# Fitting a minibinder around a tryptophan on a thiamine pyrophosphate enzyme domain

A tryptophan sat on a helix in the middle of this site, with a methionine and several small residues nearby and charged side chains at the rim. The target was a thiamine pyrophosphate enzyme N-terminal TPP-binding domain-containing protein, and the binder was an 81-residue minibinder. Every structure and change in binding here came from a computational model, and none was measured.

Target sequence: MAVCKLAACALCVPLLTKCAPGEVTEMTQQTAELSPETVLEELKKNGVTHVVWLPDSETNWLYLLMQAEPTLDLITVSREGQAFSTAAGLAVGGAKPVILIQNTGLQESGDSMRGWVMGMHIPVVLMVGYRGYTRHGDNTDTAATYTEPFLNAYNIKYYLIENNDDAGRITRAFEEAEKAQGPVAVLVGDEFHGFNR

Starting binder: SEKAKRREELLKRLIEYLKSKPNSAIFIFDEDGNVIDSYKNDPSLSPDDIDSLDPDDYEIVVVDYKDEDGEKYIIIVIFAI

The predicted pose of the binder on its target:
């Protein structure tokens, strides 16, 4: 039985509107809005042990959840290029890291990615905050303009996630990274704090 | 095991990558801090001088490695920037 006002009860379980607050408030997240919790759960599902990250406004949305999660170790780097060598070292040591950086930092890190991950054939997923992305394609921020062309120039497969229904693409990225023995990116197409919300 | 084979494979890839890089080295330490193996493309690099390396000139990666018998090693990878 749900929350539906009224008439609530048996008739309107699905809706239609009366029940547990969670059901009512969740209908928009399932279809319209990506949540940090959903991202964290998919990372955990894929056996991630470490998040190698640089804190900024496009990555910070996951921080409190990661900090509270006892199965994850956060490794903070001071430069985005160091995330790639750090993740490579963790992988050699038997951990399963993921990299969490902003798209502008990814663009600055091409040489480190080429050598430490692509040249060594390390399967790793890059969770990339997509600064400047809009769902309508009308953004003039060059951070967004050149993100996908950058990935294409390095021949890196990528997936866009915009809402909770896209979360399975994170798992596909892990599968593709393992198949390709190299990096695969997941572009997080939600600012969590901008006008796209 | 498959996990141990994967770690050994990735370690081989790291070593092969560094063989092609000038100004690089790998030092393998036991848990007591003794060097038990090394691989140097820069003969001037010494395990005794690692703490004195300028971080603006070198990237240093530390790997905590455990083999299939449970023995622990520290692998230090040094690479000129």
């Amino acid at each position: 039985m749900a929350v539906c006002k009224l008439a609530a009860c048996a008739l309107c379980v699905p809706l239609l509107t009366k029940c547990a607050p969670g059901e009512v408030t969740e209908m928009t997240q399932q279809t319209a809005e990506l949540s940090p919790e959903t991202v964290l759960e998919e990372l955990k599902k894929n056996g991630v042990t470490h998040v190698v990250w640089l804190p900024d406004s496009e990555t910070n949305w996951l921080y409190l959840l990661m900090q509270a999660e006892p199965t994850l170790d956060l490794i903070t780097v001071s430069r985005e290029g160091q995330a790639f060598s750090t993740a490579a070292g963790l992988a050699v040591g038997g951990a399963k890291p993921v990299i969490l950086i902003q798209n502008t930092g990814l663009q600055e890190s091409g040489d480190s990615m080429r050598g430490w991950v692509m040249g060594m054939h390390i399967p790793v997923v890059l969770m990339v905050g997509y600064r400047g992305y809009t769902r309508h394609g009308d953004n003039t921020d060059t951070a967004a303009t050149y993100t996908e062309p950058f990935l294409n120039a390095y021949n890196i497969k990528y997936y866009l996630i915009e809402n909770n229904d896209d979360a399975g693409r994170i798992t596909r990225a892990f599968e593709e990274a393992e198949k390709a023995q190299g990096p695969v990116a997941v572009l997080v197409g939600d600012e969590f704090h901008g006008f796209n919300r | 095991s498959e996990k141990a084979k994967r770690r050994e494979e990735l370690l081989k890839r790291l070593i092969e990558y560094l063989k092609s890089k000038p100004n690089s080295a790998i030092f393998i330490f036991d848990e007591d801090g003794n060097v038990i193996d090394s691989y140097k493309n820069d003969p001037s690099l010494s395990p005794d001088d690692i703490d004195s390396l300028d971080p603006d000139d070198y990237e240093i990666v530390v790997v905590d490695y455990k083999d299939e018998d449970g023995e622990k090693y520290i692998i230090i990878v040094i690479f000129a920037i």

The binder's first helix lay across target V92, M120 and the tryptophan, W116, while two of its strands covered the neighbouring surface. At each step, a script mutated the baseline, meaning the best design so far.

## The middle of the first helix

The first step combined L11->G, R13->I and L14->K, and computed binding went down. The model could no longer place the binder reliably. Binder L11 had rested on target V92, L14 on target W116 and M120, and R13 had hydrogen-bonded to target Q181 and the H121 backbone. Lost packing, lost hydrogen bonds or a charge on a greasy surface could each have been responsible.

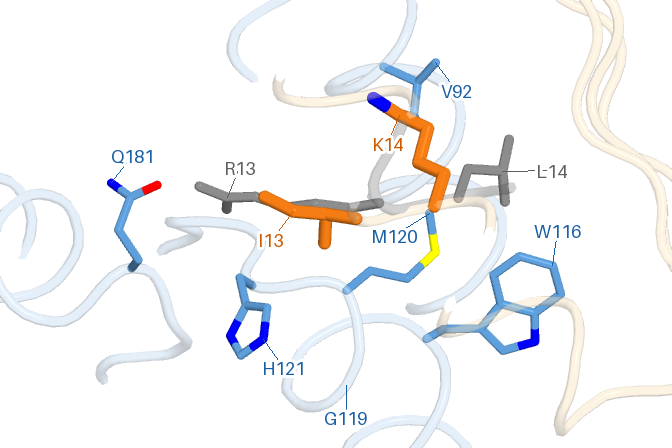
R13->I and L14->K near target W116, M120, H121 and Q181, with old side chains in gray, new ones in orange and target residues in blue. In every panel, a dashed line is a polar contact in that particular model; a bond that most other predictions lack is treated as absent in the text.

With L14->M alone, predicted binding was much stronger. The methionine kept leucine's contacts with target W116 and M120 and also reached V92, while binder L18 settled against W116. A longer, unbranched side chain probably followed this hydrophobic surface more closely. M14 entered the baseline.

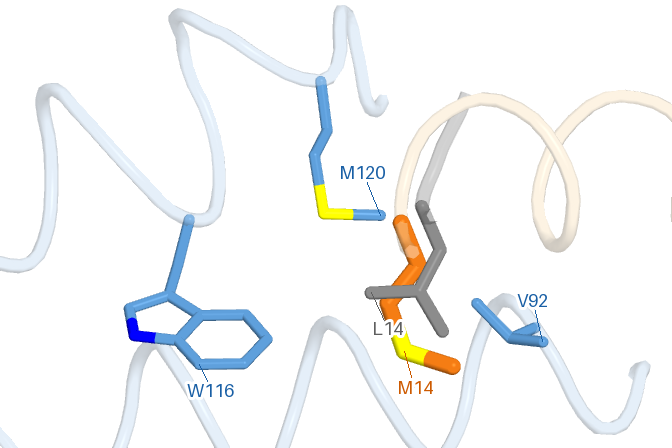
L14->M beside target V92, W116 and M120.

## The strands over the target helices

Next came V62->T, F79->V and I81->V, which improved predicted binding. Binder residue 79 gave up target S85 but stayed on W116, residue 81 lost a faint contact with target R79, and residue 62 had no lasting contact either way. Binder M14 traded target W116 for A88. Smaller strand residues may have let the binder reseat, though no single mutation could be credited. All three were carried forward.

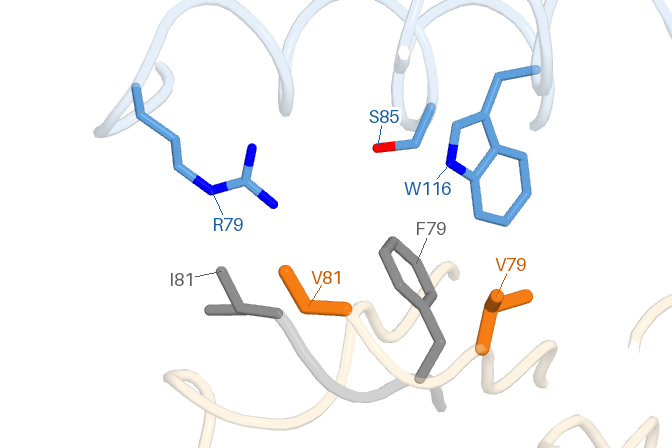
F79->V and I81->V with target R79, S85 and W116.

Pairing L11->I with V63->A sent computed binding sharply down and left the binder's position uncertain. Both original residues had touched target V92, and V63 had also covered G89. Glycine has no side chain, so a partner must supply the bulk, and alanine may have been too short.

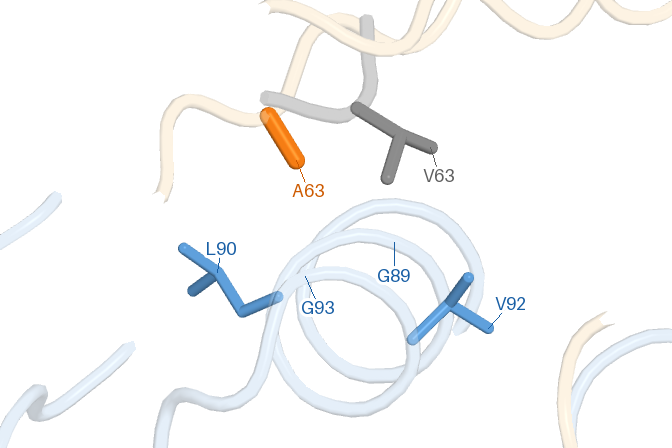
V63->A facing target G89, V92 and G93.

V63->A was then tried with V79->F, and predicted binding was greatly reduced. Again, no dependable binding mode emerged. Phenylalanine at binder position 79 had lain against target W116 in earlier designs, so suspicion fell on the shared alanine, although it was never tested alone.

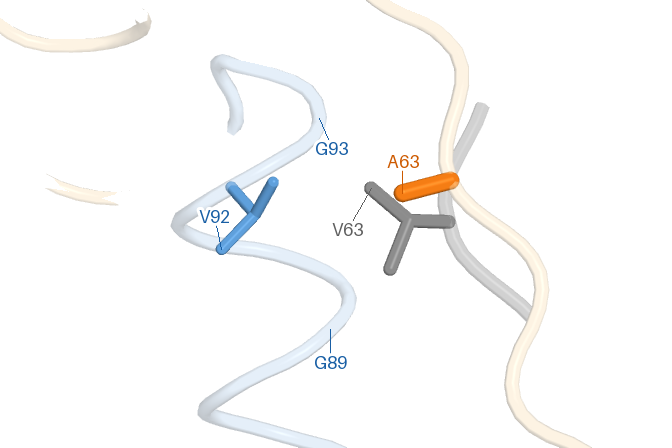
V63->A next to target G89, V92 and G93.

## Along the helix to the charged rim

The step with M14->L and Y17->S was far inferior by the score. Leucine kept target V92 and M120 but missed A88. Binder Y17 had covered target G115, G119 and M120 and hydrogen-bonded to R114, whereas serine reached only M120. Both mutations left less of the target covered, a plausible cause of the drop.

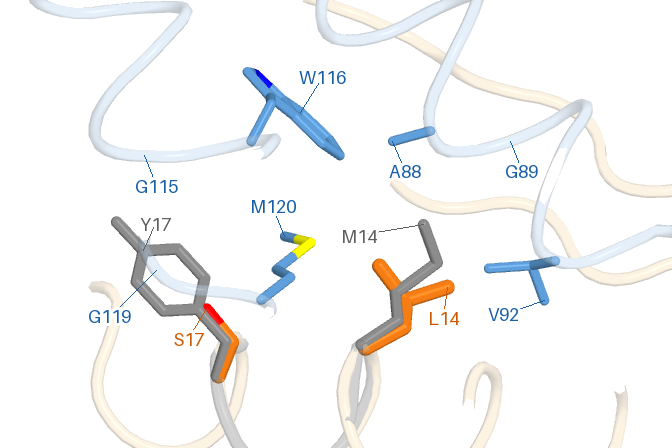
M14->L and Y17->S among target A88, V92, G115, G119 and M120.

R7->V with R13->K made predicted binding much weaker, and the model found no convincing way to dock the binder. Binder R7 had lain along target G93 and G94, which a short valine might not reach. Lysine kept the charge of R13 but lacked its forked tip, well suited to bonding with both target Q181 and the H121 backbone.

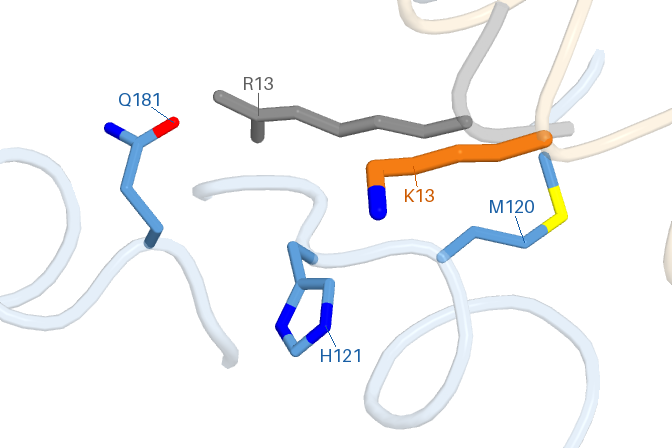
R13->K near target M120, H121 and Q181.

Computed binding fell steeply with A4->Y, R7->N and L10->R. Binder position 4 stayed clear of the target, and N7 only grazed it. R10 left the leucine's place on target A91 and V92 to touch P123 and bond with Q181, while binder R13 lost its bonds to Q181 and the H121 backbone, gaining another to H121. The two arginines may have competed for one partner.

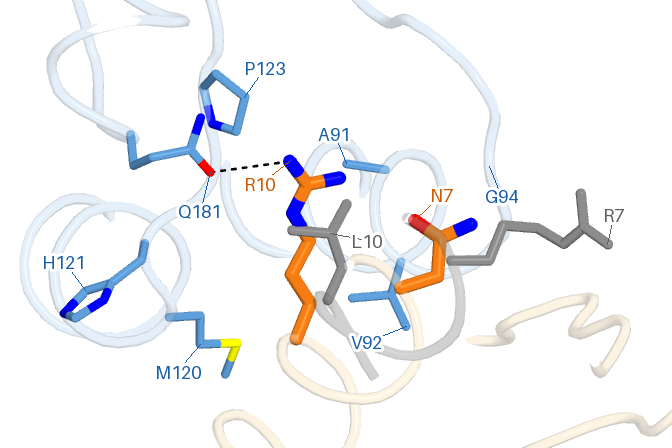
L10->R and R7->N around target A91, V92, G94, P123 and Q181.

After R6->A, K40->L and D64->N, predicted binding was reduced. Alanine removed binder R6's salt bridge with target E178. Position 40 was away from the interface and position 64 brushed target G93 both before and after, making the lost charge pair the likeliest explanation.

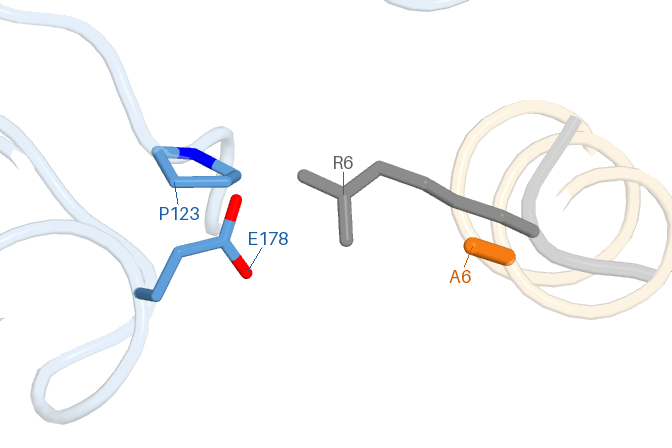
R6->A opposite target P123 and E178.

## The polar edge of the sheet

R7->G, L18->Q and E59->L together produced a design far inferior by the score. Binder E59 had formed a salt bridge with target R79 and a hydrogen bond with S85. Leucine lay against target Q82, S85 and W116 but could make neither bond. Binder position 7 also lost the target's glycines, and position 18 lost target M120, so the damage may have been shared.

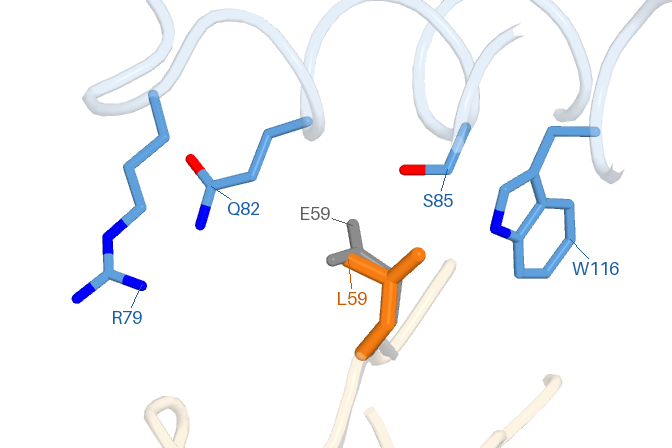
E59->L with target R79, Q82, S85 and W116.

With L10->Q, E59->R and V63->F, predicted binding was weaker. Binder R59 found a hydrogen bond to target S112 but lost the salt bridge to R79, now a like charge. Q10 left target A91 and V92 for I122 and the H121 backbone, and binder R13 lost both its hydrogen bonds. F63 kept valine's contacts. The new polar bonds apparently did not repay what was lost.

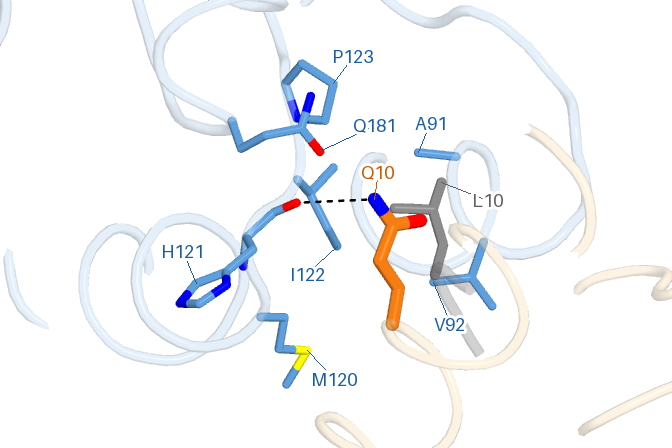
L10->Q near target A91, V92, H121 and I122.

## Around target W116 and V92

Y17->F and L18->V arrived together, and computed binding went up. Without the hydroxyl, binder residue 17 lost its bond to target R114, and the ring moved off G119 onto W116 while keeping G115 and M120. V18 let go of target M120. Elsewhere, binder Y65 gained target V92 and M14 lost A88. Ring-against-ring packing may have outweighed the losses, though the mutations were not separated. Both joined the baseline.

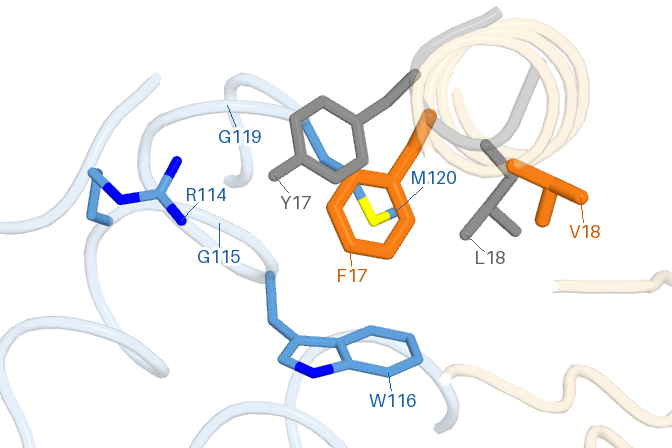
Y17->F and L18->V beside target R114, G115, W116 and M120.

Following D64->S and Y65->W, predicted binding was greatly reduced. Binder residue 64 still skimmed target G93, and residue 65 still rested on target V92. The contacts did not explain the drop.

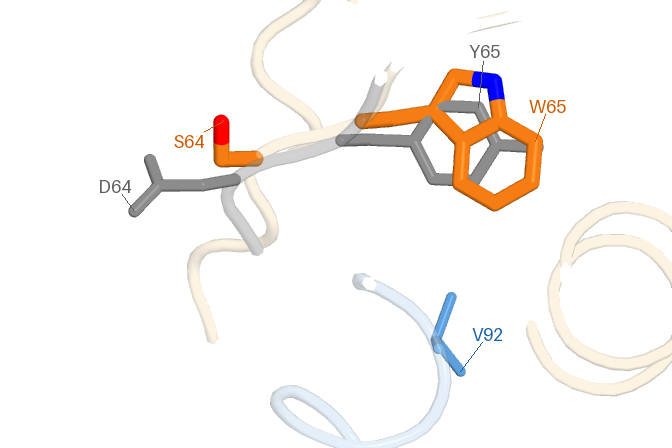
Y65->W and D64->S near target V92.

R7->N on its own was inferior by the score. Asparagine made only glancing contacts with target A91 through G94, where arginine had lain firmly along the two glycines. Binder K3 picked up target G94 and M14 regained A88, but this was not enough. Arginine's length seemed useful here even without a salt bridge.

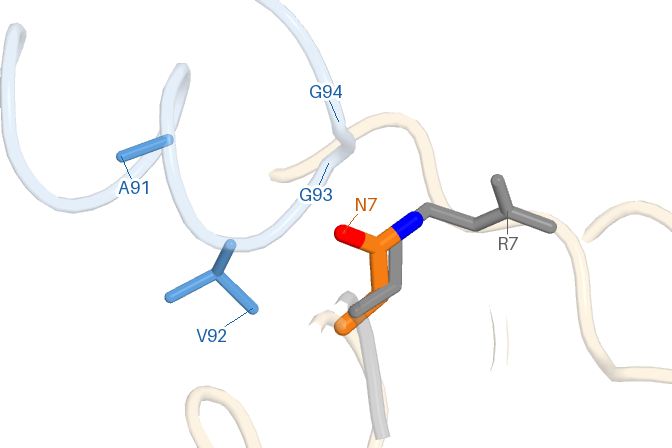
R7->N over target A91, V92, G93 and G94.

For R6->G with M14->Y, computed binding went far down. Glycine gave up the salt bridge to target E178 and may have loosened the helix. Tyrosine touched more than methionine had, adding target A88, G89 and W116, but binder R7 slipped off target G93 and R13 came away from H121. The bulky ring may have displaced the helix.

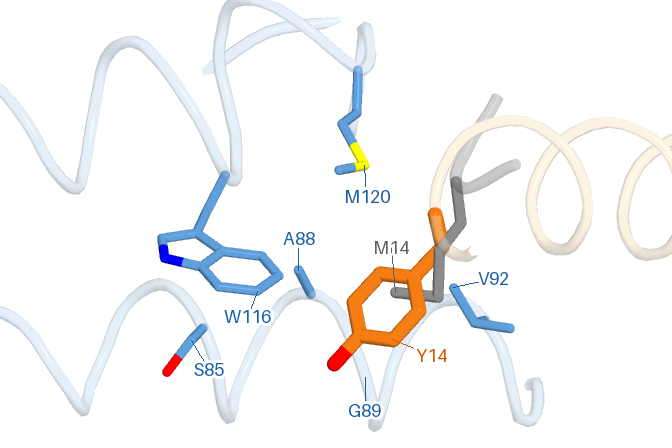
M14->Y among target A88, G89, V92, W116 and M120.

## The whole interface

The best design carried L14->M, Y17->F, L18->V, V62->T, F79->V and I81->V. Its predicted binding was much stronger than the starting binder's, and the model was confident of its interface.

Final binder: SEKAKRREELLKRMIEFVKSKPNSAIFIFDEDGNVIDSYKNDPSLSPDDIDSLDPDDYEIVTVDYKDEDGEKYIIIVIVAV

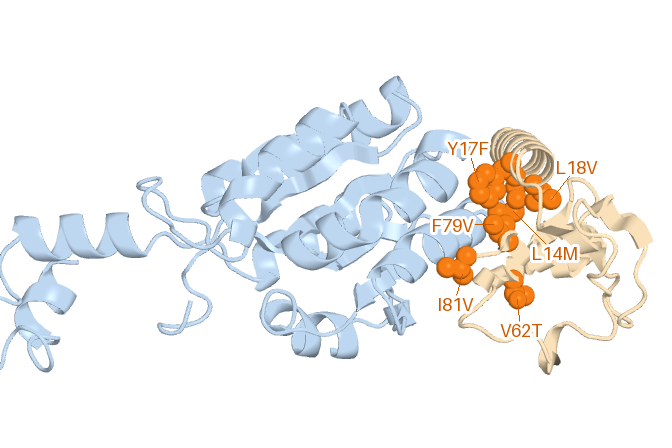
The final complex, with the target in pale blue, the binder in pale orange and the side chains that differ from the start as orange spheres.

The predictions favored a close-fitting hydrophobic centre. Binder position 14 did best with a flexible methionine across target V92 and M120, the only gain traced to a single mutation. Binder F17 and the valines at 61, 77 and 79 surrounded target W116, while L10, L11, V63 and Y65 gathered around target V92.

At the rim, the model preferred long or charged binder residues: R6 paired with target E178, R7 along target G93 and G94, R13 bonded to target Q181 and the H121 backbone, and E59 meeting target R79 and S85. Binder K21 remained near target R114, a possible repulsion that went untested.

Although most mutations were tested in groups, the predictions argued against polar residues at binder position 10, lysine or tyrosine at 14, serine at 17, alanine at 63, shorter side chains at 7, and giving up either salt bridge.